The target was coenzyme PQQ synthesis protein D (PqqD) from Cytobacillus firmus.

Target sequence: MESLRKETKIQINDDVYISRNDHNQLIILNLNTSMYFGLDSVGAVFWEYIKKHENVNAIINQLIQHFNVGEPIIRKDLENLVTQLKNKELVKIVN

Starting nanobody, numbered sequentially along the chain: QVQLVESGGGLVQPGRSLRLSCAASGYDISSYYLAWYRQAPGKQRELVASISPLGSTDYADSVKGRFTISRDNGKNTVYLQMNSLKPEDTAVYYCNVGYGSYWGQGTQVTVSS

This is the structural model for those sequences.
Amino acid sequence: MESLRKETKIQINDDVYISRNDHNQLIILNLNTSMYFGLDSVGAVFWEYIKKHENVNAIINQLIQHFNVGEPIIRKDLENLVTQLKNKELVKIVN
Amino acid sequence: QVQLVESGGGLVQPGRSLRLSCAASGYDISSYYLAWYRQAPGKQRELVASISPLGSTDYADSVKGRFTISRDNGKNTVYLQMNSLKPEDTAVYYCNVGYGSYWGQGTQVTVSS
């Protein structure tokens, strides 16, 4: 599991393709490796904030506001998701 | 229109177990964070356990290892399994749906000799 510091950045890898269906579900594909990951509508919100914000602190703050919950459980969800995305070569961690 | 109904409380001896249920109606809980809170007389309401729509859980230190939160999206219900109960667990227990801040009416848990 990735331990994410406040200042850590999460960068989307080059050559990543995103497909979104009518139910706000995503398929995210690395075109070079053919590895992919599917996200439901909740995971899609996480992905959009990862894409939009510069660092983990900003991502977590927006997720807390969006879901109206505390940081510990949001942080666990983000770390779990980022680990899976990294394992599929869809993102990289920049400290 | 949204209703949350807690059940499963009661009077039990220390060391025993109870399972609380919270049935939701008028609302689909599958995409939401869910939580159990408790409030003892003269104290502030405190977070006991939470569960994410992505499967993560978090617990107050005082209940970690003894309590387990779970959900059944098909039954639109969240549960709290409470093992090894102590007198300090005596409180009214409330379920809560995050985002929208909906609360149930509460169920009394009393742990006493």

All structures and binding effects described here were predicted by computer, not measured in a laboratory.

## Candidate 1: S56T

S56, in the nanobody's CDR2, lay against the target's I73 and hydrogen-bonded to its helical residues D77 and N80. With S56T, the nanobody was predicted to bind worse than the starting design. Threonine kept the hydrogen bonds but leaned on the target's K76 instead of I73. Its extra methyl group may have been awkward to accommodate, though the contacts did not settle the cause.

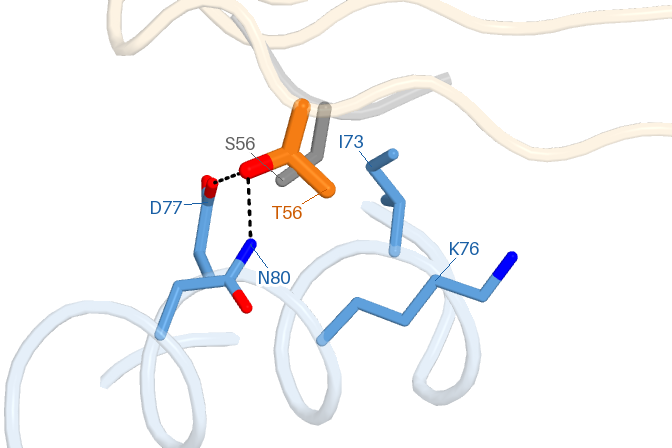
S56T, with the old side chain in gray, the new one in orange and target residues I73, K76, D77 and N80 in blue. Dashes in these pictures mark polar contacts in a single prediction; the text follows the consensus of the predictions, so the two can differ.

## Candidate 2: S56Q and S101T

S56Q lengthened the same serine, while S101T replaced a CDR3 serine that hydrogen-bonded to N68 in a target loop. Predicted affinity fell sharply, and the nanobody could not be placed reliably on the target. Glutamine may have been too long to reproduce serine's bonds to the target's D77 and N80, but the two substitutions could not be judged separately.

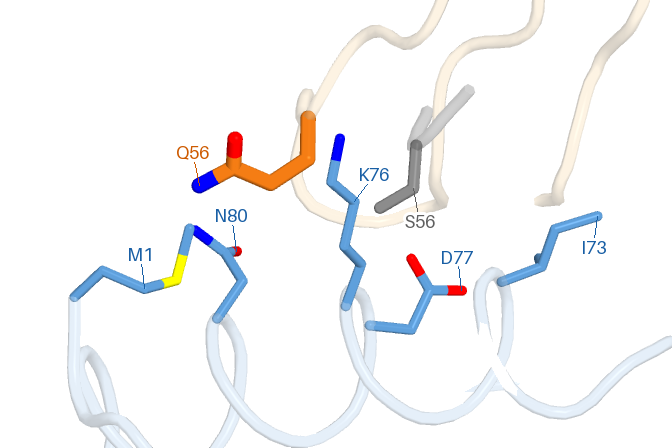
S56Q near target residues I73, K76, D77 and N80.

## Candidate 3: L54K and S56T

In CDR2, L54 rested against the target's V42, F46 and D77. Combining L54K with S56T gave a candidate predicted to bind far worse, with no dependable binding position. Since S56T alone had cost less, lysine probably added to the damage. Its charge would suit the greasy surface of V42 and F46 poorly, even with acidic D77 nearby.

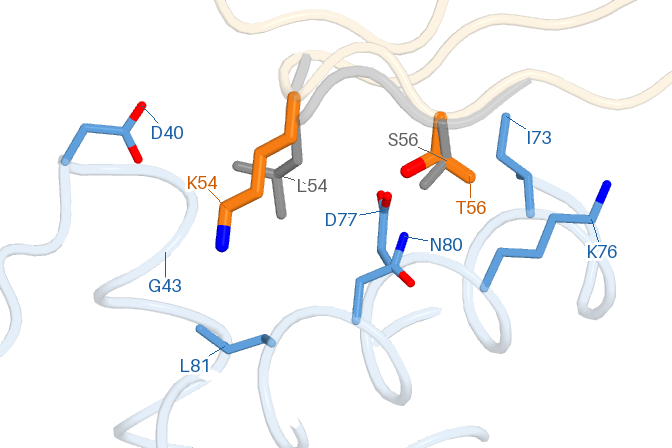
L54K and S56T, laid onto the earlier design's pose, with target residues including D40, I73, D77 and N80.

## Candidate 4: S31I and S52I

S31 in CDR1 only grazed the target's S41 and V42, whereas S52 in CDR2 contacted its I73 and hydrogen-bonded to its D77. Together, S31I and S52I caused a large fall in predicted affinity and left the arrangement of the complex uncertain. Neither was tried alone, but S52I was the likelier cause, since it put a branched hydrocarbon where a small hydroxyl had met a carboxylate.

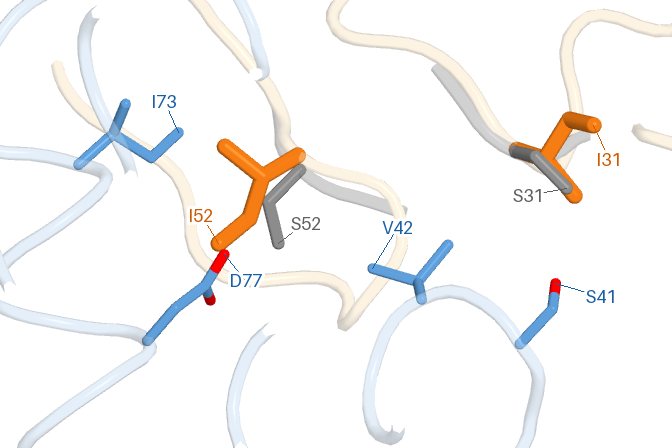
S31I and S52I, laid onto the earlier design's pose, with target residues S41, V42, I73 and D77.

## Candidate 5: Y33F

Y33 in CDR1 nestled among the target's F67, V69, I73, I74 and D77, and hydrogen-bonded to D77. Y33F removed only its hydroxyl, yet the candidate was predicted to bind far worse, and no convincing complex emerged. Phenylalanine retained the ring for hydrophobic packing, so the bond to D77 appeared essential. A carboxylate partly covered by a binder generally needs hydrogen-bond donors to replace the water it loses.

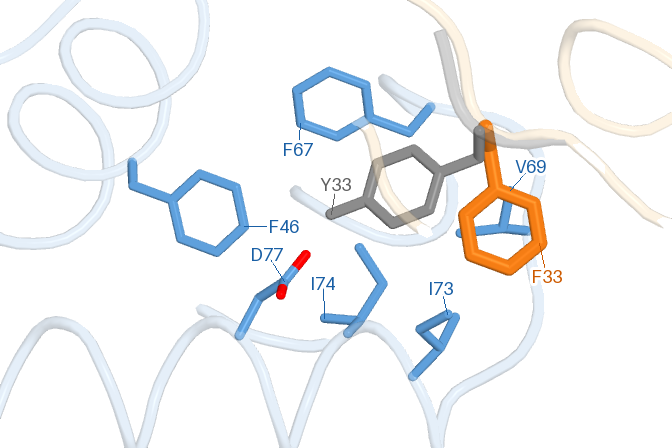
Y33F, laid onto the earlier design's pose, among target residues including F67, V69, I73 and D77.

## Candidate 6: S31Y and S50L

S31Y and S50L enlarged two peripheral serines: S31 brushed the target's S41 and V42, and S50 in CDR2 hardly reached its I73. Predicted affinity was about unchanged, so the starting design remained the best so far. Y31 now pressed on V42 and L50 on I73, and the nanobody's Y99 gained contact with the target's N68. However, Y99 lost the target's H66 and Y33 lost its I74, so gains and losses may have cancelled.

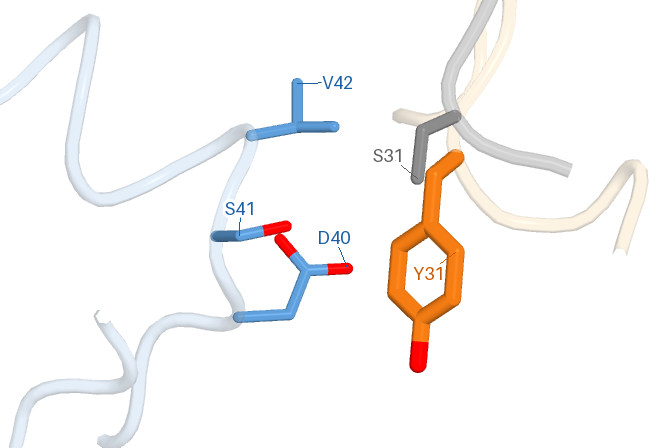
S31Y beside target residues D40, S41 and V42.

## Candidate 7: L54R and S56T

L54R replaced the leucine lying on the target's V42, F46 and D77, and S56T again altered the serine bonded to its D77 and N80. Predicted affinity dropped steeply, with no well-defined placement on the target. Arginine thus resembled lysine in the same pairing, suggesting that a long, positive side chain could not stand in for leucine's hydrophobic contact, at least alongside T56.

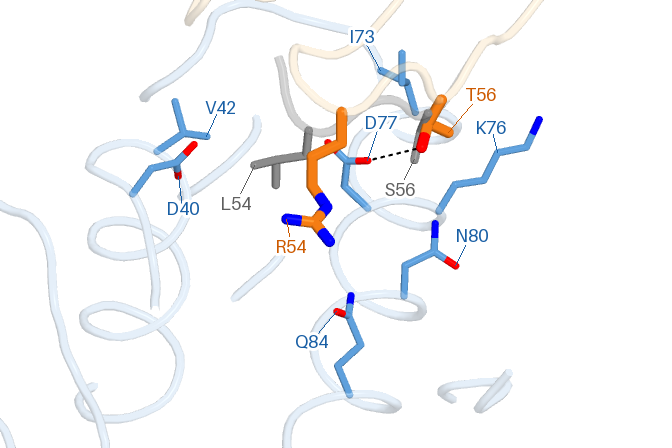
L54R and S56T with target residues including D40, V42, D77 and N80.

## Candidate 8: P53G

P53 in CDR2 sat against the target's V42. The P53G candidate was predicted to bind far worse, and its position on the target was unresolved. Glycine has no side chain to offer V42 and allows much more backbone motion than proline. The substitution may therefore have both removed a contact and loosened the loop presenting the nanobody's S52, L54 and S56.

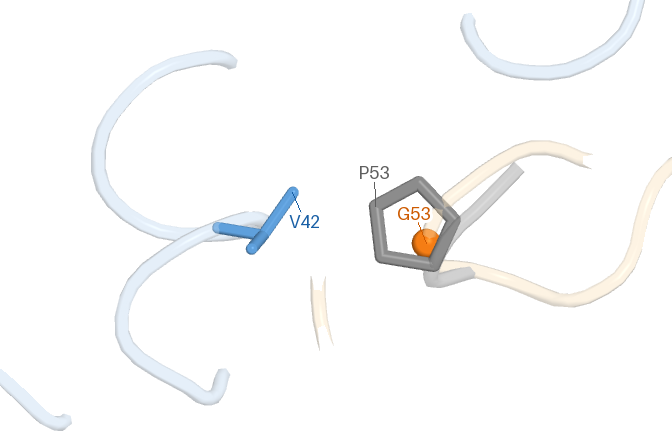
P53G, laid onto the earlier design's pose, beside target residue V42.

## Candidate 9: Y33K

Y33K exchanged the tyrosine that bridged the target's hydrophobic patch and D77 for a flexible, positive side chain. The fall in predicted affinity was large, and no trustworthy binding mode was found. Lysine could in principle pair with D77, but it lacked a broad ring to cover the target's F67, V69, I73 and I74. Taken with Y33F, this suggested that the site needed the ring and the donor together.

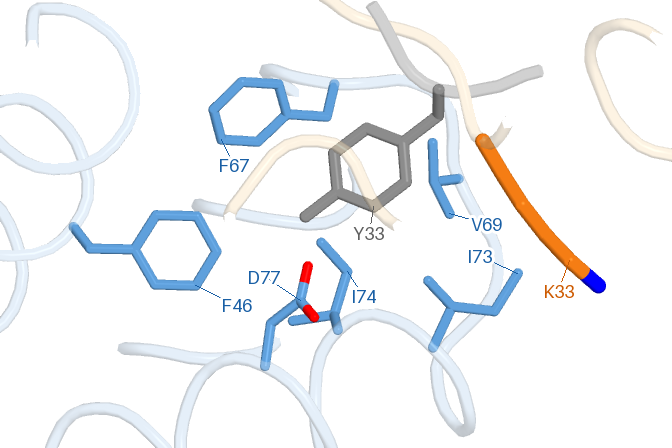
Y33K among target residues F46, F67, V69, I73, I74 and D77.

## Candidate 10: S56A

S56A removed the hydroxyl through which the nanobody's serine bonded to the target's D77 and N80. This candidate was predicted to bind worse. Alanine lost those bonds and only skimmed the target's I73, K76 and D77. In CDR3, Y99 gained packing and a backbone hydrogen bond with the target's N68, evidently too little to compensate. Small size alone did not seem sufficient at position 56.

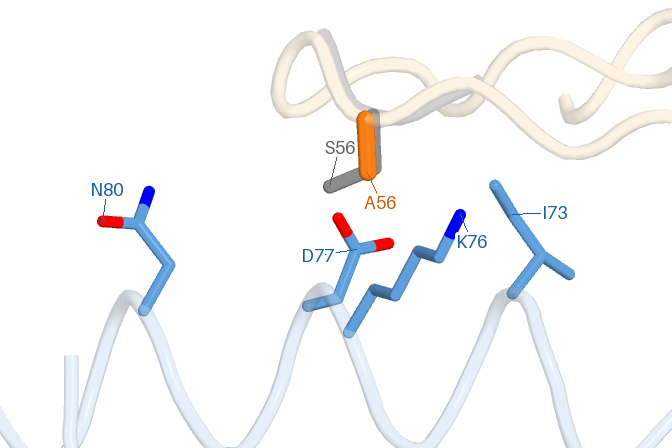
S56A facing target residues I73, K76, D77 and N80.

## Candidate 11: S56Y

S56Y put a large aromatic residue in place of the serine beside the target's I73, D77 and N80. Predicted affinity fell a long way, and the complex could not be modelled with confidence. Tyrosine has a hydroxyl, but holds it much farther from the backbone. All the replacements tried here were consistent with a tight site requiring both serine's size and its hydroxyl.

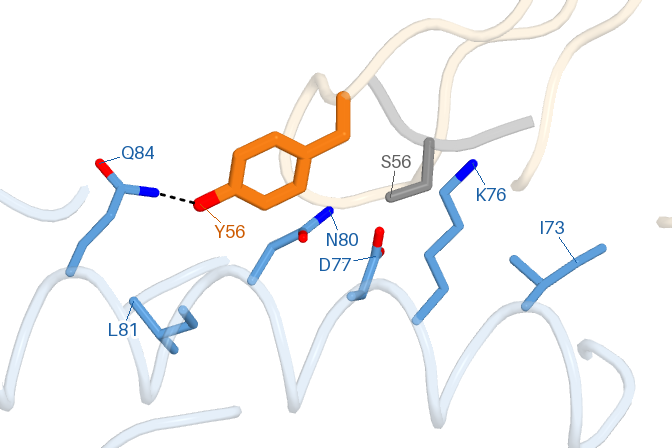
S56Y with target residues including I73, K76, D77 and N80.

## Candidate 12: G100D

G100 in CDR3 made no lasting contact with the target. With G100D, predicted affinity rose, and this candidate replaced the starting design as the best so far. The aspartate made no lasting contact either, so direct interactions did not explain the gain. Replacing glycine may have restricted the loop's shape, or the charge may have acted at a distance. Subsequent candidates carried D100.

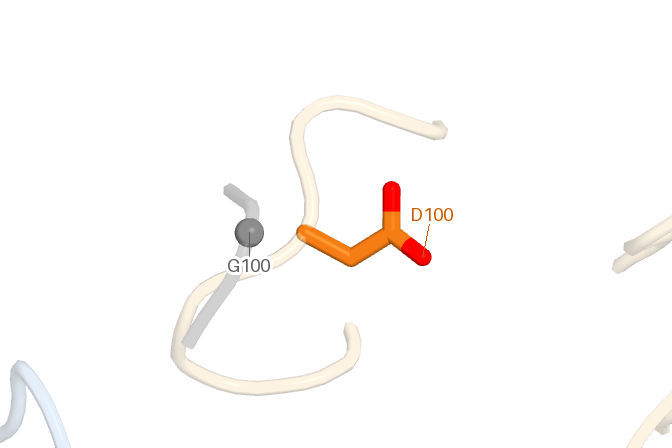
G100D, with no target residue close enough to be drawn.

## Candidate 13: S101N

In the best design so far, the nanobody's S101 no longer held a steady contact with the target. The S101N candidate was predicted to bind about equally well, and the substitution was not kept. Asparagine made only a glancing contact with the target's N68, probably too marginal to matter.

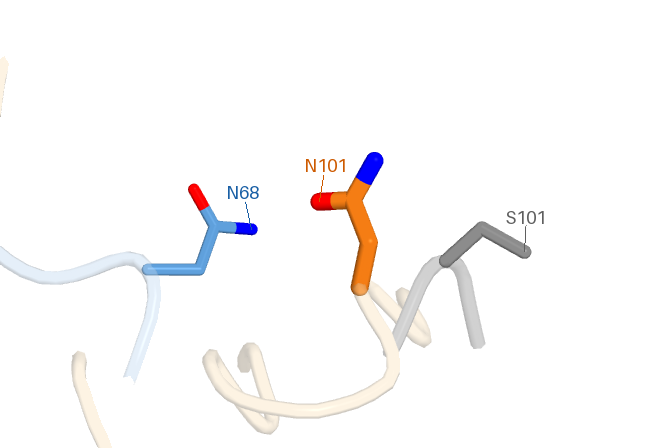
S101N near target residue N68.

## Candidate 14: Y33V

Y33V shortened the CDR1 tyrosine that spanned the target's F67, V69, I73 and I74 and bonded to its D77. The candidate was predicted to bind far worse than the best design so far. Valine reached only V69 and I73, and the nanobody shifted. Its P53 moved from the target's V42 to F67, while its L54 gained contact with L81 and a backbone hydrogen bond to D77. Meanwhile, its S52 lost the target's I73, and its D58 lost a salt bridge to K76. The full tyrosine apparently helped to hold CDR2 in position.

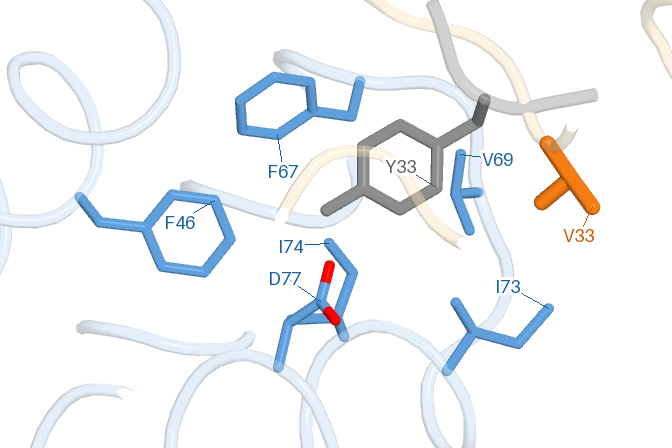
Y33V among target residues F46, F67, V69, I73, I74 and D77.

## Candidate 15: D58E

D58 in CDR2 formed a salt bridge with the target's K76. D58E extended the side chain by one carbon and left predicted affinity essentially level, so it was not carried forward. Glutamate preserved the salt bridge and added packing against the target's P72, I73 and K76. The cost of ordering a more flexible side chain may have offset those contacts.

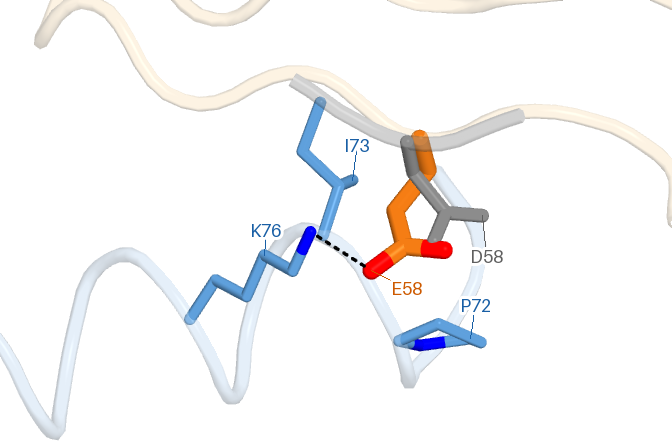
D58E beside target residues P72, I73 and K76.

## Candidate 16: G98Y and Y99W

G98Y and Y99W added bulk to CDR3, where G98 lightly touched the target's N68 and V69, and Y99 its F67 and N68. Predicted affinity fell heavily. Y98 settled against V69, while W99 only brushed N68 and V69. These contacts did not account for so large a loss. The loop may have needed glycine's backbone freedom or lacked room for the larger rings, but neither substitution was tested alone.

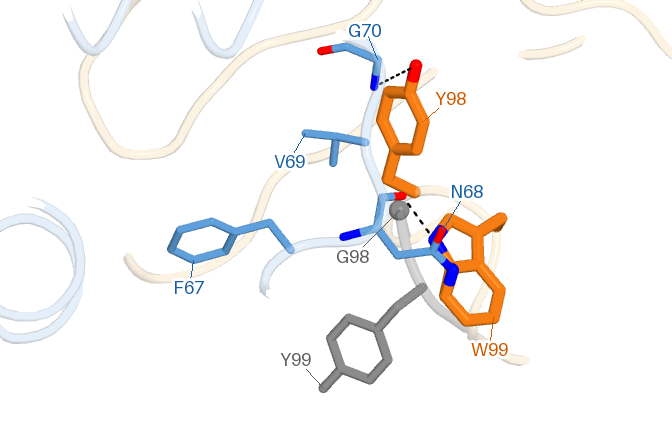
G98Y and Y99W near target residues F67, N68, V69 and G70.

## Candidate 17: T57V and D58I

In CDR2, T57 made a backbone hydrogen bond to the target's K76, and D58 formed the salt bridge with the same lysine. With T57V and D58I, the nanobody was predicted to bind better, and this became the best design so far. V57 kept the backbone bond, which did not require threonine's hydroxyl. I58 gave up the salt bridge and lay against the target's P72 and I73.

Exposed salt bridges often contribute little, so covering a hydrophobic surface may have been a good trade. Glutamate had reached the same residues without benefit, perhaps because it was charged and flexible. Valine also favors extended backbones and could have helped, so the credit belonged to the pair.

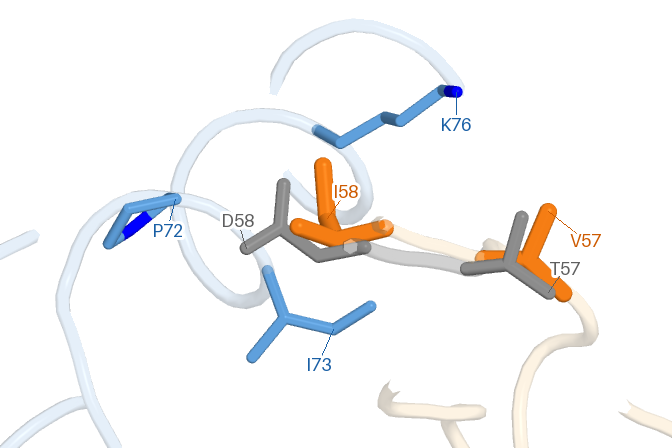
T57V and D58I beside target residues P72, I73 and K76.

## What the target wants from a binder

The best design overall carried T57V, D58I and G100D. It had a confidently modelled interface and was predicted to bind better than the starting nanobody.

Final sequence: QVQLVESGGGLVQPGRSLRLSCAASGYDISSYYLAWYRQAPGKQRELVASISPLGSVIYADSVKGRFTISRDNGKNTVYLQMNSLKPEDTAVYYCNVGYDSYWGQGTQVTVSS

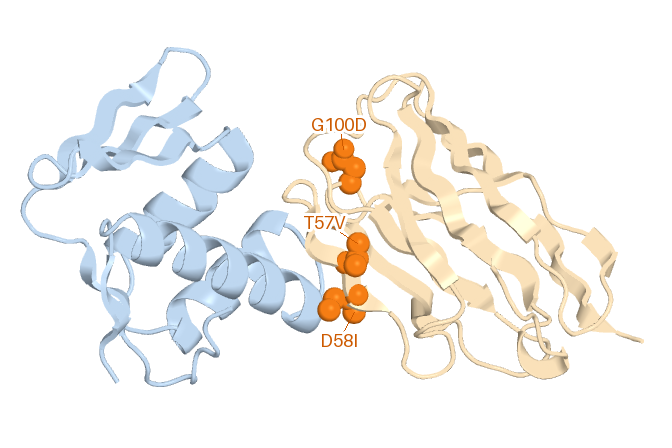
The final complex, with the target in pale blue, the nanobody in pale orange and side chains that differ from the start as orange spheres.

The predictions favor a binder that supplies well-placed hydroxyls to the target's D77 and covers the hydrophobic surface around it. Tyrosine at nanobody position 33 does both, its ring meeting the target's F67, V69, I73 and I74. Small serines at 52 and 56 also bond to D77, and S56 reaches the target's N80. Between them, the predictions favor rigid P53 against the target's V42 and hydrophobic L54 against V42 and F46.

At the edge of the site, the favored pair is V57 and I58, which keeps a backbone bond to the target's K76 and covers its P72 and I73 without needing the salt bridge. In CDR3, the final model has G98 making a backbone hydrogen bond to the target's N68 and Y99 resting on its F67, while D100 is favored for reasons the contacts do not reveal.

The predictions argue against replacing the nanobody's Y33, P53 or S56. On the less direct evidence of paired substitutions, they also disfavor bulk at 52, positive charge at 54, and enlarging 98 and 99 together. Positions 31, 50 and 101 appear more tolerant, but added contacts there brought no predicted gain.